The target was a chitin-binding type-3 domain-containing protein from Brevibacterium: MIDTELERRKTLATAGQKLDTIVREVLTAEGVEQGEEWESGKSYPKSWTVTRDGITYTSQIPNNVWPPGDTNDPQTGRWWKPETTDEAAEENIWAEWVDVVVGEVWEYEGDDYKVLQAHTTQPGWEPPNAPALWEKVK

The starting design was an 89-residue minibinder: SEREKAIAQRNIRILNRALKEIDDLMAESYKLIEKVANEPPPKSKAKEASDKALVATYESYLKQLKKLKPKAKRLVKKNKKEYIELSLQ

Backbone model:
């Protein structure tokens, strides 16, 4: 059981990489370049950059079909890291897709939280929802 | 220009490689889904959930690959047409 599960995880990770390669090849042949305007109906590989409404975003997942930004649906915008995340991170204000290290204190919704384990923040791992990763200070 | 013709030829090579990769990954995905379907019923809820998530992921890949394939074929035709038109200049 454990060996089969590990084998399947490796197979799935490899398949995702293959799909990402295919998507990169098709985008390249379309003439789509890094930083061009996001287009509905396109799939983007991890780390690809697009622009929407004057803000540059970097894909945080492979096969990203989600719209960047928070114009109509904040949940869909969470799979793209906006360039403005660096501004929040400079002040240790919690944001998605930021690397945090043990002992740092970050603000989330008016409260301070201490990092218990080094990680990259992501949707669903907000400090109140991730007690293994964060400890509320005040 | 000669640069534009070279780009069209490059795109044709890239797209033909992508078309082979699409076919290969679709075959791999169908094989994995069929393998899981032919296994004995899972003996635990954890195994059942893991199998369902795995199958769902491959089905999502197949959905994307089915869209990419005709798109890649159309792009091959477009680049071939552009190569011919550029050769007439």
């Amino acid at each position: 059981m454990i060996d089969t599960e590990l084998e399947r995880r490796k197979t799935l990770a490899t398949a995702g990489q293959k799909l990402d390669t295919i998507v990169r090849e098709v985008l390249t042949a379309e003439g789509v370049e890094q930083g061009e305007e996001w287009e509905s109906g396109k799939s983007y590989p991890k780390s690809w950059t697009v622009t929407r409404d004057g803000i540059t975003y970097t894909s945080q997942i492979p096969n990203n079909v989600w719209p960047p930004g928070d114009t109509n649906d904040p949940q869909t915008g969470r799979w793209w890291k906006p360039e403005t995340t660096d501004e929040a991170a400079e002040e240790n204000i919690w944001a998605e897709w930021v690397d945090v290290v043990v002992g740092e204190v970050w603000e989330y919704e008016g409260d301070d939280y201490k990092v218990l384990q080094a990680h990259t923040t992501q949707p669903g791992w907000e400090p109140p929802n991730a007690p293994a990763l964060w400890e509320k200070v005040k | 220009s000669e640069r534009e013709k070279a780009i069209a030829q490059r795109n044709i090579r890239i797209l033909n490689r992508a078309l082979k990769e699409i076919d290969d990954l679709m075959a791999e995905s169908y094989k994995l889904i069929e393998k899981v379907a032919n296994e004995p019923p899972p003996k635990s809820k954890a195994k059942e959930a893991s199998d369902k998530a795995l199958v769902a992921t491959y089905e999502s890949y197949l959905k994307q690959l089915k869209k990419l394939k005709p798109k890649a074929k159309r792009l091959v035709k477009k680049n071939k047409k552009e190569y011919i038109e550029l050769s007439l200049q």

The site ran along the target's N-terminal helix, from Glu5 to Glu30, and took in nearby loops around Ser43 and Asn63. The binder laid two helices against it, covering target Leu12, Ala15, Leu19, Ile22 and Val26 and forming salt bridges with target Arg8, Lys18, Glu25 and Glu30. Every structure and outcome here was computed, not measured. Each variant was compared with its parent, the best design up to that point.

The first variant combined Ile14→Glu and Gln64→Met, and was predicted to associate more readily than the starting design. Where Gln64 had only grazed the target's loops, methionine settled against target Ser43 and Asn63, which binder Tyr61 now reached too. Glu14 sat beside target Glu25, an unpromising pairing of like charges, and binder Arg17 lost its salt bridge there. Better loop packing seemed the likelier explanation, though neither substitution was tested alone. This variant became the parent.

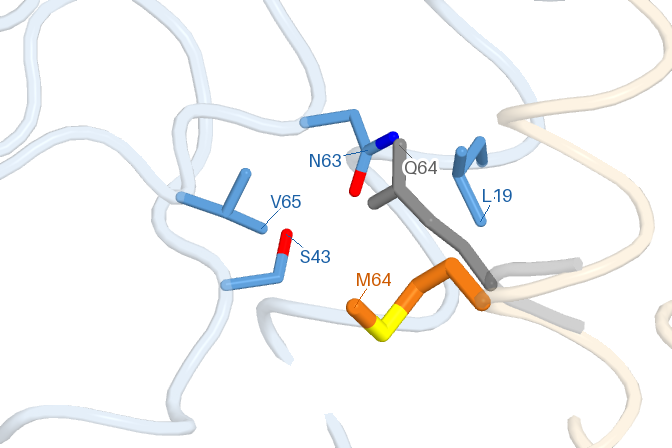
Gln64→Met by target Leu19, Ser43 and Asn63, with the old side chain gray, the new one orange and target residues blue. The close-ups each come from a single predicted structure, whose polar contacts are dashed; the description keeps to bonds found in a majority of the models.

With Arg10→Leu, Leu15→Ser, Tyr61→Ala and Leu65→Gln in place, predicted binding fell steeply, and the binder could not be placed reliably. Tyr61 had spanned target Leu12, Ala15, Gly16, Leu19 and Asn63, while Leu15 and Leu65 had covered target Ala29 and Leu19. Removing so much nonpolar surface at once was probably the cause.

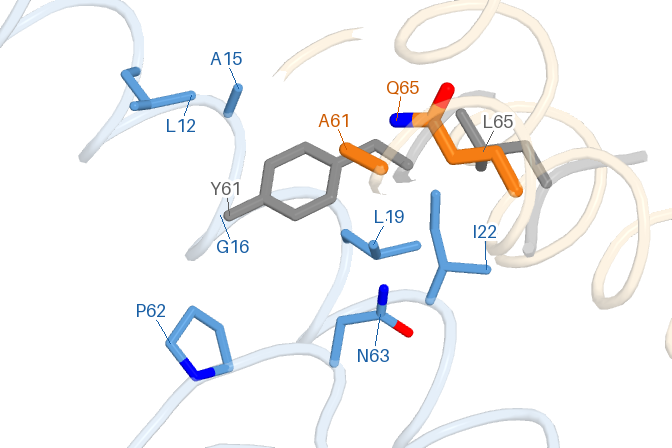
Tyr61→Ala and Leu65→Gln, laid onto the parent's pose, near target Ala15, Leu19 and Asn63.

Leu54→Ile with Leu65→Val made the modelled binder engage the target less well. Ile54 still lay against target Arg8 and Leu12, but the shorter Val65 hardly reached target Leu19. Both new side chains branch at the β-carbon, which suits a helix less than leucine does and may have added to the cost.

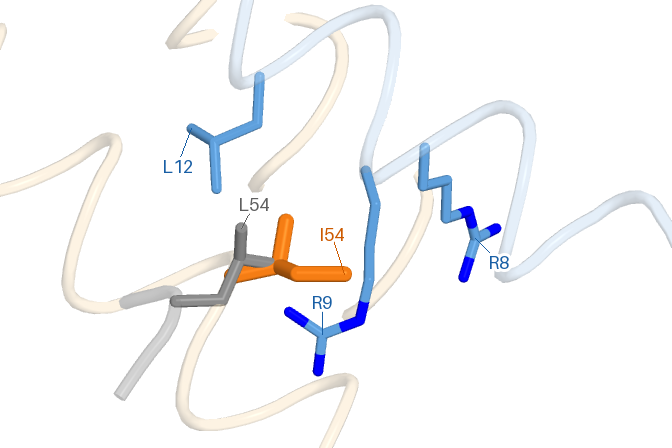
Leu54→Ile beside target Arg8 and Leu12.

In the calculations, the variant carrying Arg10→Lys, Glu14→Ile, Lys35→Asp and Met64→Gln bound less favorably than the parent. It reversed both earlier substitutions, and although Gln64 hydrogen-bonded to target Asn63, binder Tyr61 lost touch with that residue. Position 35 also gave up its contact with target Met1 and its hydrogen bond to the backbone of target Ile2, so the reversal could not take all the blame.

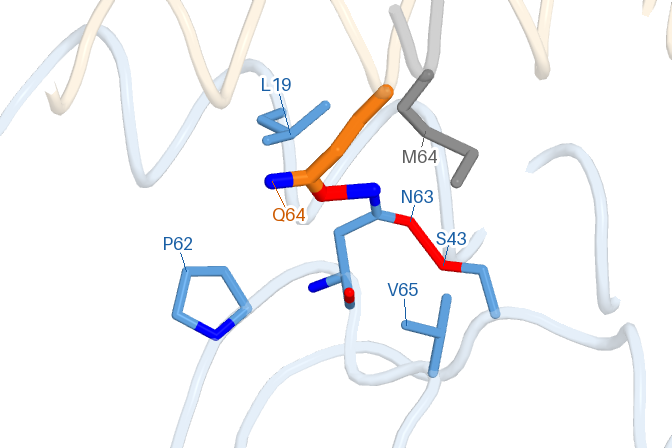
Met64→Gln near target Ser43 and Asn63.

After Arg17→Ala and Leu65→Met, the predicted grip on the target was looser. Position 17 had no lasting contact either way. Met65 only brushed target Leu19, which leucine had covered, and binder Tyr61 again left target Asn63, suggesting poorer packing in this setting.

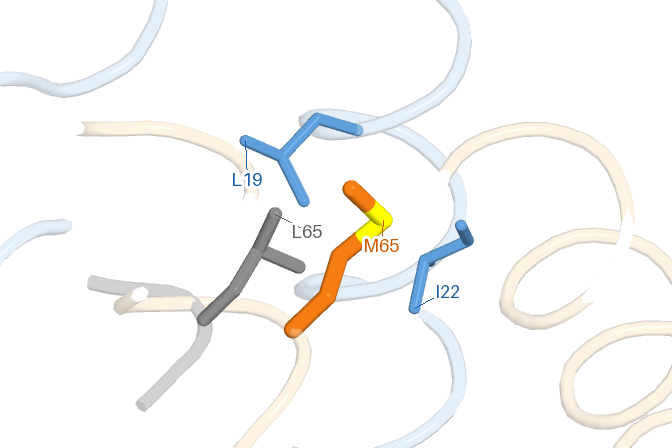
Leu65→Met beside target Leu19 and Ile22.

The binder bearing Leu25→Arg and Leu65→Glu was expected to stick less well than the parent. Leu25 had rested on target Ala15, Lys18 and Leu19; arginine kept only the lysine, and Glu65 scarcely met target Leu19. Charged groups presumably made poor neighbors for this hydrophobic patch.

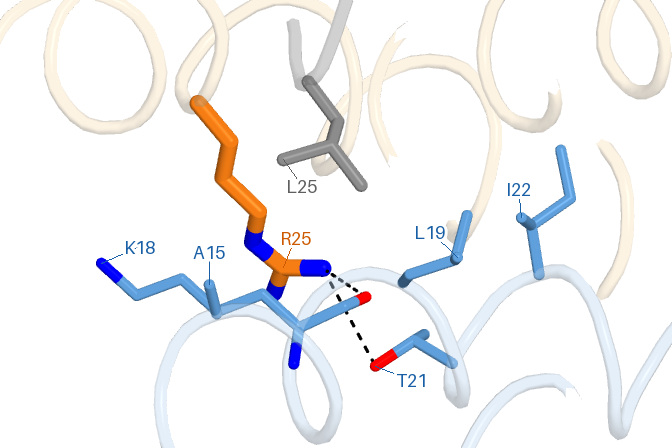
Leu25→Arg near target Ala15, Lys18 and Leu19.

Asn11→Ile together with Leu68→Phe gave a variant predicted to associate far less readily. The ring at 68 added target Val23 to the existing contact with target Val26, but Ile11 drew back from target Ala29, and distant binder Glu39 lost its salt bridge to target Arg8. The extra bulk may have disturbed how the helices lay, although the contacts hardly accounted for so large a drop.

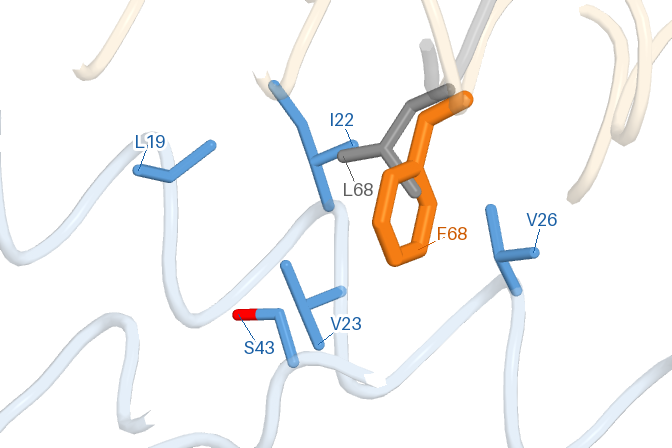
Leu68→Phe by target Val23 and Val26.

With Arg17→Ala, Glu21→Asn, Asp24→Lys and Leu65→Met, computed binding rose. Asn21 stayed against target Ile22, positions 17 and 24 made no persistent contact, and Met65 again only skimmed target Leu19. Binder Leu15 gained target Val26, and binder Ala18 gained target Ile22. Since the substitutions at 17 and 65 had lost ground as a pair, the difference came from adding those at 21 and 24. Perhaps shedding negative charge let the first helix sit closer to the stretch around target Glu25. All four were carried into the new parent.

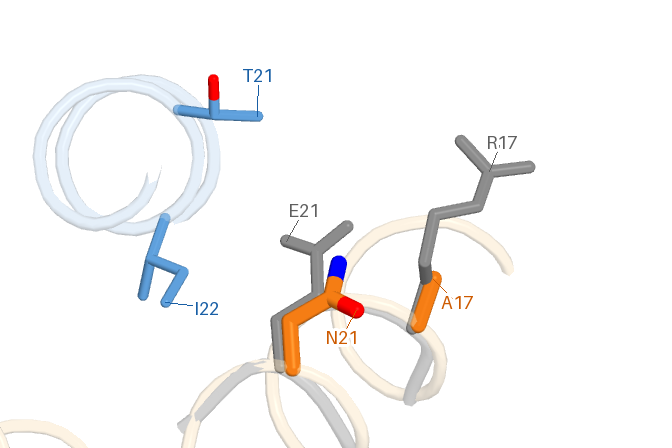
Glu21→Asn and Arg17→Ala near target Thr21 and Ile22.

Leu32→Asn and Tyr61→His left the predicted binding about where it was. Position 32 traded a glancing contact with target Asp3 for one with target Thr11. Histidine let go of target Gly16 and Asn63 but still covered target Ala15 and Leu19, so a smaller ring apparently did the essential job. The parent was kept.

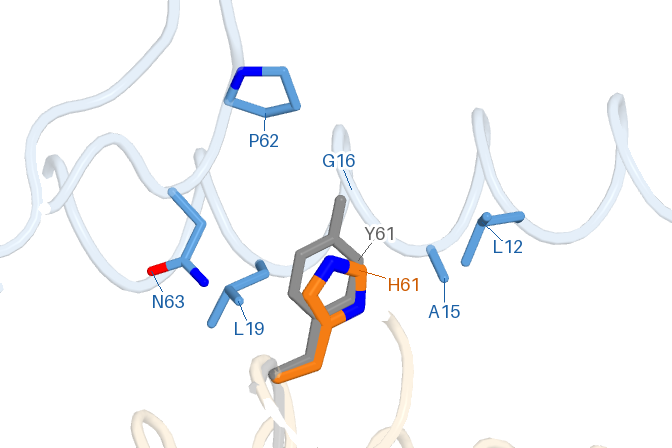
Tyr61→His over target Ala15, Gly16 and Leu19.

In the modelled complex, the variant with Glu14→Lys, Leu15→Ser, Ala18→Gly and Leu25→Phe bound less favorably. Lys14 formed a salt bridge with target Glu25, and Phe25 lay across target Ala15, Gly16 and Leu19. However, the binder shifted, Ser15 no longer covered target Val26 and Ala29, and Gly18 largely gave up target Ile22. The new ion pair seemingly could not pay for the lost packing.

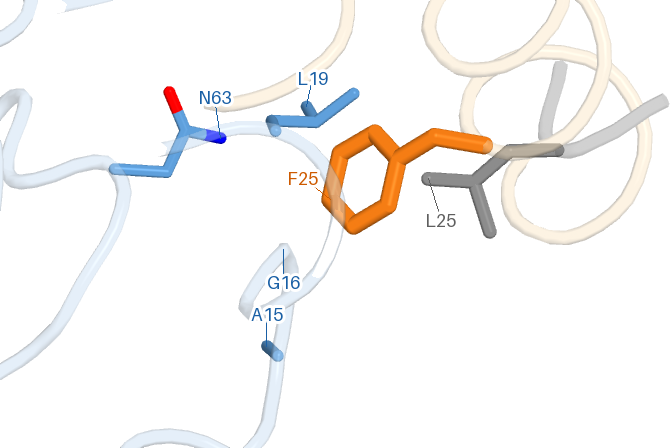
Leu25→Phe near target Ala15, Gly16 and Leu19, with the parent laid onto the new pose.

With Lys71→Ser and Leu75→Phe, the computed hold on the target was much looser. Lys71 had done double duty, laying its aliphatic stem on target Val26 and pairing its charge with target Glu30; serine was too short to do either properly. Phe75 met target Ala29 and Glu30, but the binder moved and its Asn11 and Leu15 lost contacts nearby. Either the missing lysine or the larger ring could have unseated this end.

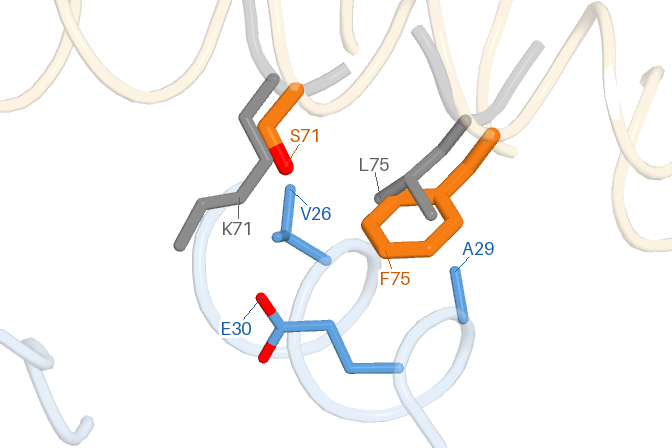
Leu75→Phe and Lys71→Ser by target Val26, Ala29 and Glu30.

The binder carrying Leu25→Glu, Lys35→Pro, Tyr58→Phe and Ser60→Lys was predicted to adhere far worse. In a displaced pose, Glu25 of the binder made only marginal contact with target Lys18 and Leu19. Pro35 forfeited a salt bridge to target Asp3 and probably strained its helix. Phe58 preserved the contacts with target Leu12 and Ala15, and Lys60 found target Trp66, so suspicion fell mainly on positions 25 and 35.

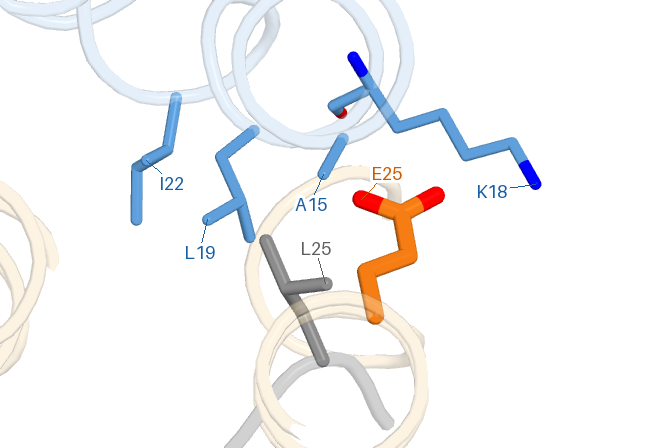
Leu25→Glu near target Ala15, Lys18 and Leu19.

Gln9→Leu plus Leu15→Ala produced a variant expected to associate less readily than the parent. Position 9 stayed clear of the target, whereas Ala15 of the binder lost target Val26 and retained only a slight contact with target Ala29. Binder Arg10 also lost its salt bridge to target Glu25. The simplest reading was that this patch needed leucine's reach.

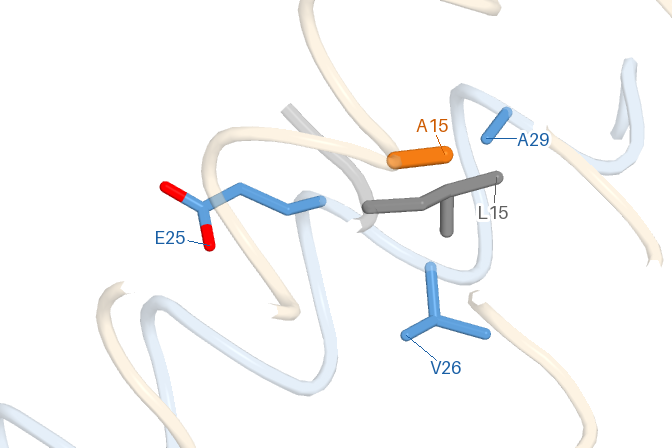
Leu15→Ala facing target Glu25, Val26 and Ala29.

With Thr57→Gly, Tyr61→His, Met65→Ala and Leu75→Lys, predicted binding dropped sharply and no trustworthy complex emerged. Histidine at 61 had been tolerated before, which pointed to the other substitutions or to their combination. Thr57 had rested on target Leu12 and Leu75 on target Glu30, and glycine would both remove a side chain and loosen the second helix.

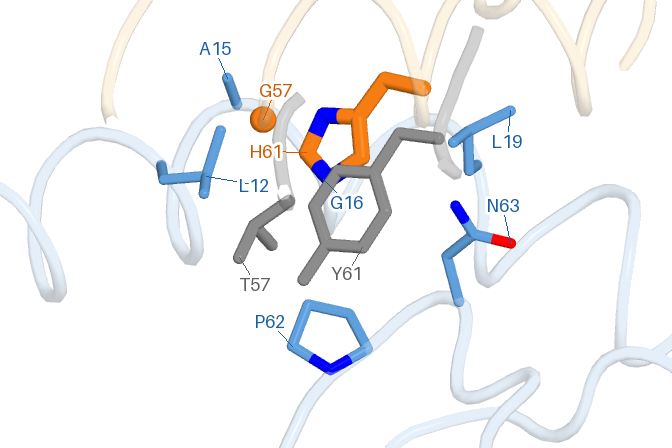
Tyr61→His and Thr57→Gly near target Leu12, Ala15 and Leu19.

Lys20→Val and Leu32→Asn made no clear difference to computed binding. Neither residue at 20 engaged the target, and Asn32 once more just grazed target Thr11. Both positions appeared peripheral, and the parent stayed.

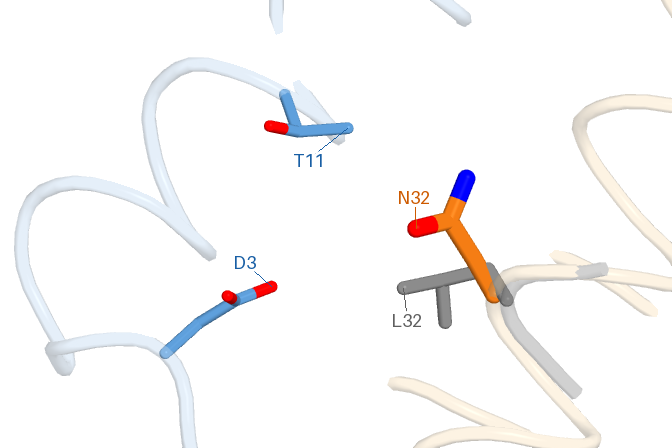
Leu32→Asn near target Asp3 and Thr11.

In the predictions, the variant with Leu15→Ile and Asp51→Glu bound far less favorably, conservative as both substitutions were. The binder slid, leaving Ile15 against target Glu25 instead of target Val26 and Ala29. Glu51 lost aspartate's salt bridge to target Arg8 while remaining near the like charge of target Glu5, and binder Glu28 parted from target Lys18. Exact shape and length seemed to matter at one or both positions.

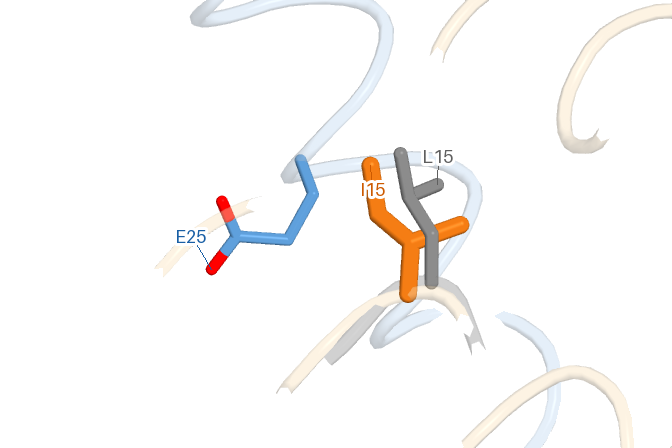
Leu15→Ile by target Glu25, with the parent laid onto the new pose.

After Arg10→Phe and Thr57→Pro, the expected grip was far weaker, with no dependable placement of the binder. Phenylalanine could not replace the salt bridge from Arg10 to target Glu25. Proline, lacking a backbone amide hydrogen, probably disrupted the second helix just where it crossed target Leu12.

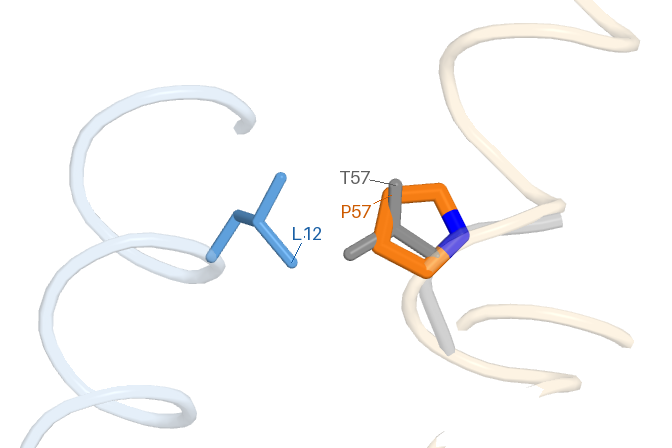
Thr57→Pro, laid onto the parent's pose, beside target Leu12.

The binder bearing Met64→Phe and Lys67→Arg was predicted to stick much worse than the parent. Phe64 kept target Ser43 but exchanged target Asn63 for target Leu19 and Val23, and Arg67 lost lysine's hydrogen bond to the backbone of target Gly41. On the first helix, binder Arg10 and Ala18 lost their partners too. A rigid ring wedged against the target helix may have propped the interface open.

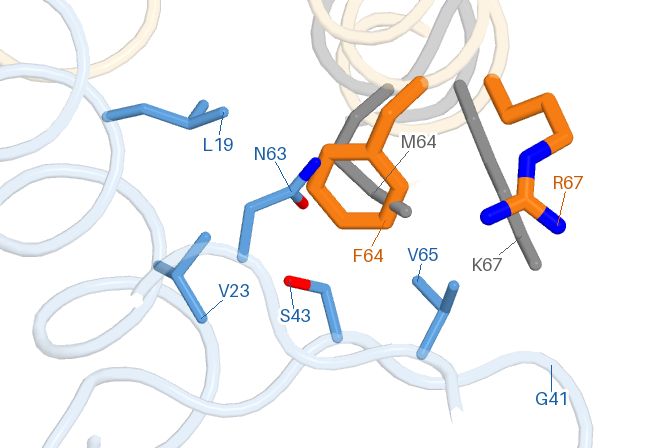
Met64→Phe and Lys67→Arg among target Leu19, Val23, Gly41, Ser43 and Asn63.

Glu14→Leu, Glu28→Arg, Val36→Gly and Leu54→Phe yielded a variant predicted to associate less readily. Leu14 lay against target Glu25 and Thr28 without the charge conflict, and Phe54 kept target Arg8 and Leu12. But Arg28 abandoned the salt bridge to target Lys18, Gly36 lost a faint contact with target Arg8, and binder Arg10 came away from target Glu25. The broken ion pairs were a plausible cause.

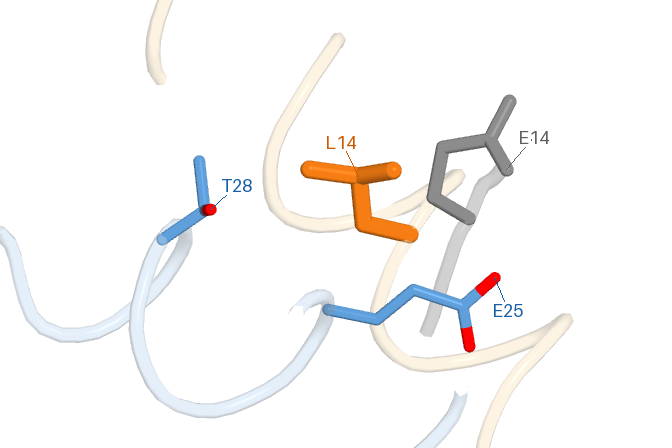
Glu14→Leu beside target Glu25 and Thr28.

The best design overall was therefore the eighth variant, which carried Ile14→Glu, Arg17→Ala, Glu21→Asn, Asp24→Lys, Gln64→Met and Leu65→Met. It was predicted to bind far better than the starting design, with a confidently modelled interface.

Its sequence was: SEREKAIAQRNIRELNAALKNIDKLMAESYKLIEKVANEPPPKSKAKEASDKALVATYESYLKMMKKLKPKAKRLVKKNKKEYIELSLQ

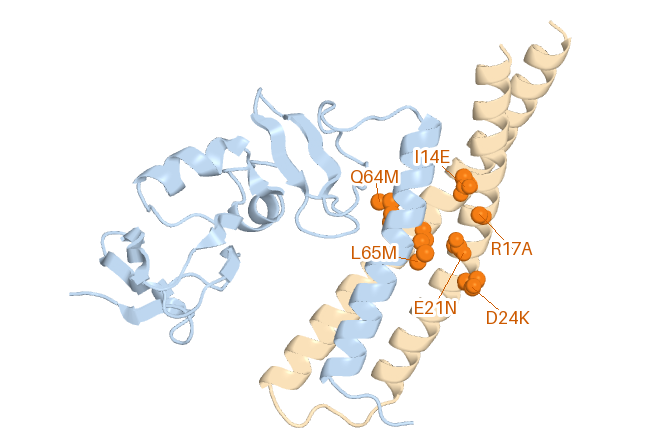
The final complex, with the target pale blue, the binder pale orange and the side chains that differ from the start as orange spheres.

Since substitutions always came in groups, the preference at any one position remained an inference. Taken together, the predictions favored a closely fitted, largely nonpolar stripe along the target helix: binder Leu54, Thr57 and Tyr58 over target Leu12, Leu25 over target Ala15 and Leu19, Leu15 over target Val26 and Ala29, and Leu68 on target Val26. Position 61 suited a ring, tyrosine or histidine, and position 64 a flexible methionine against target Ser43 and Asn63. At 65, methionine was acceptable in the company of Asn21 and Lys24, which together made the first helix less acidic.

Around that stripe, the predictions favored complementary polar partners: binder Arg10 for target Glu25, Glu28 for target Lys18, Glu39 and Asp51 for target Arg8, Lys71 for target Glu30, and Lys67 for the backbone of target Gly41. Binder positions 20 and 32 had room for change. The features to avoid, by the same predictions, were charge at 25, a smaller or β-branched side chain at 15, proline or glycine within the contacting helices, and phenylalanine at 64, 68 or 75, where added contacts came with much weaker computed binding.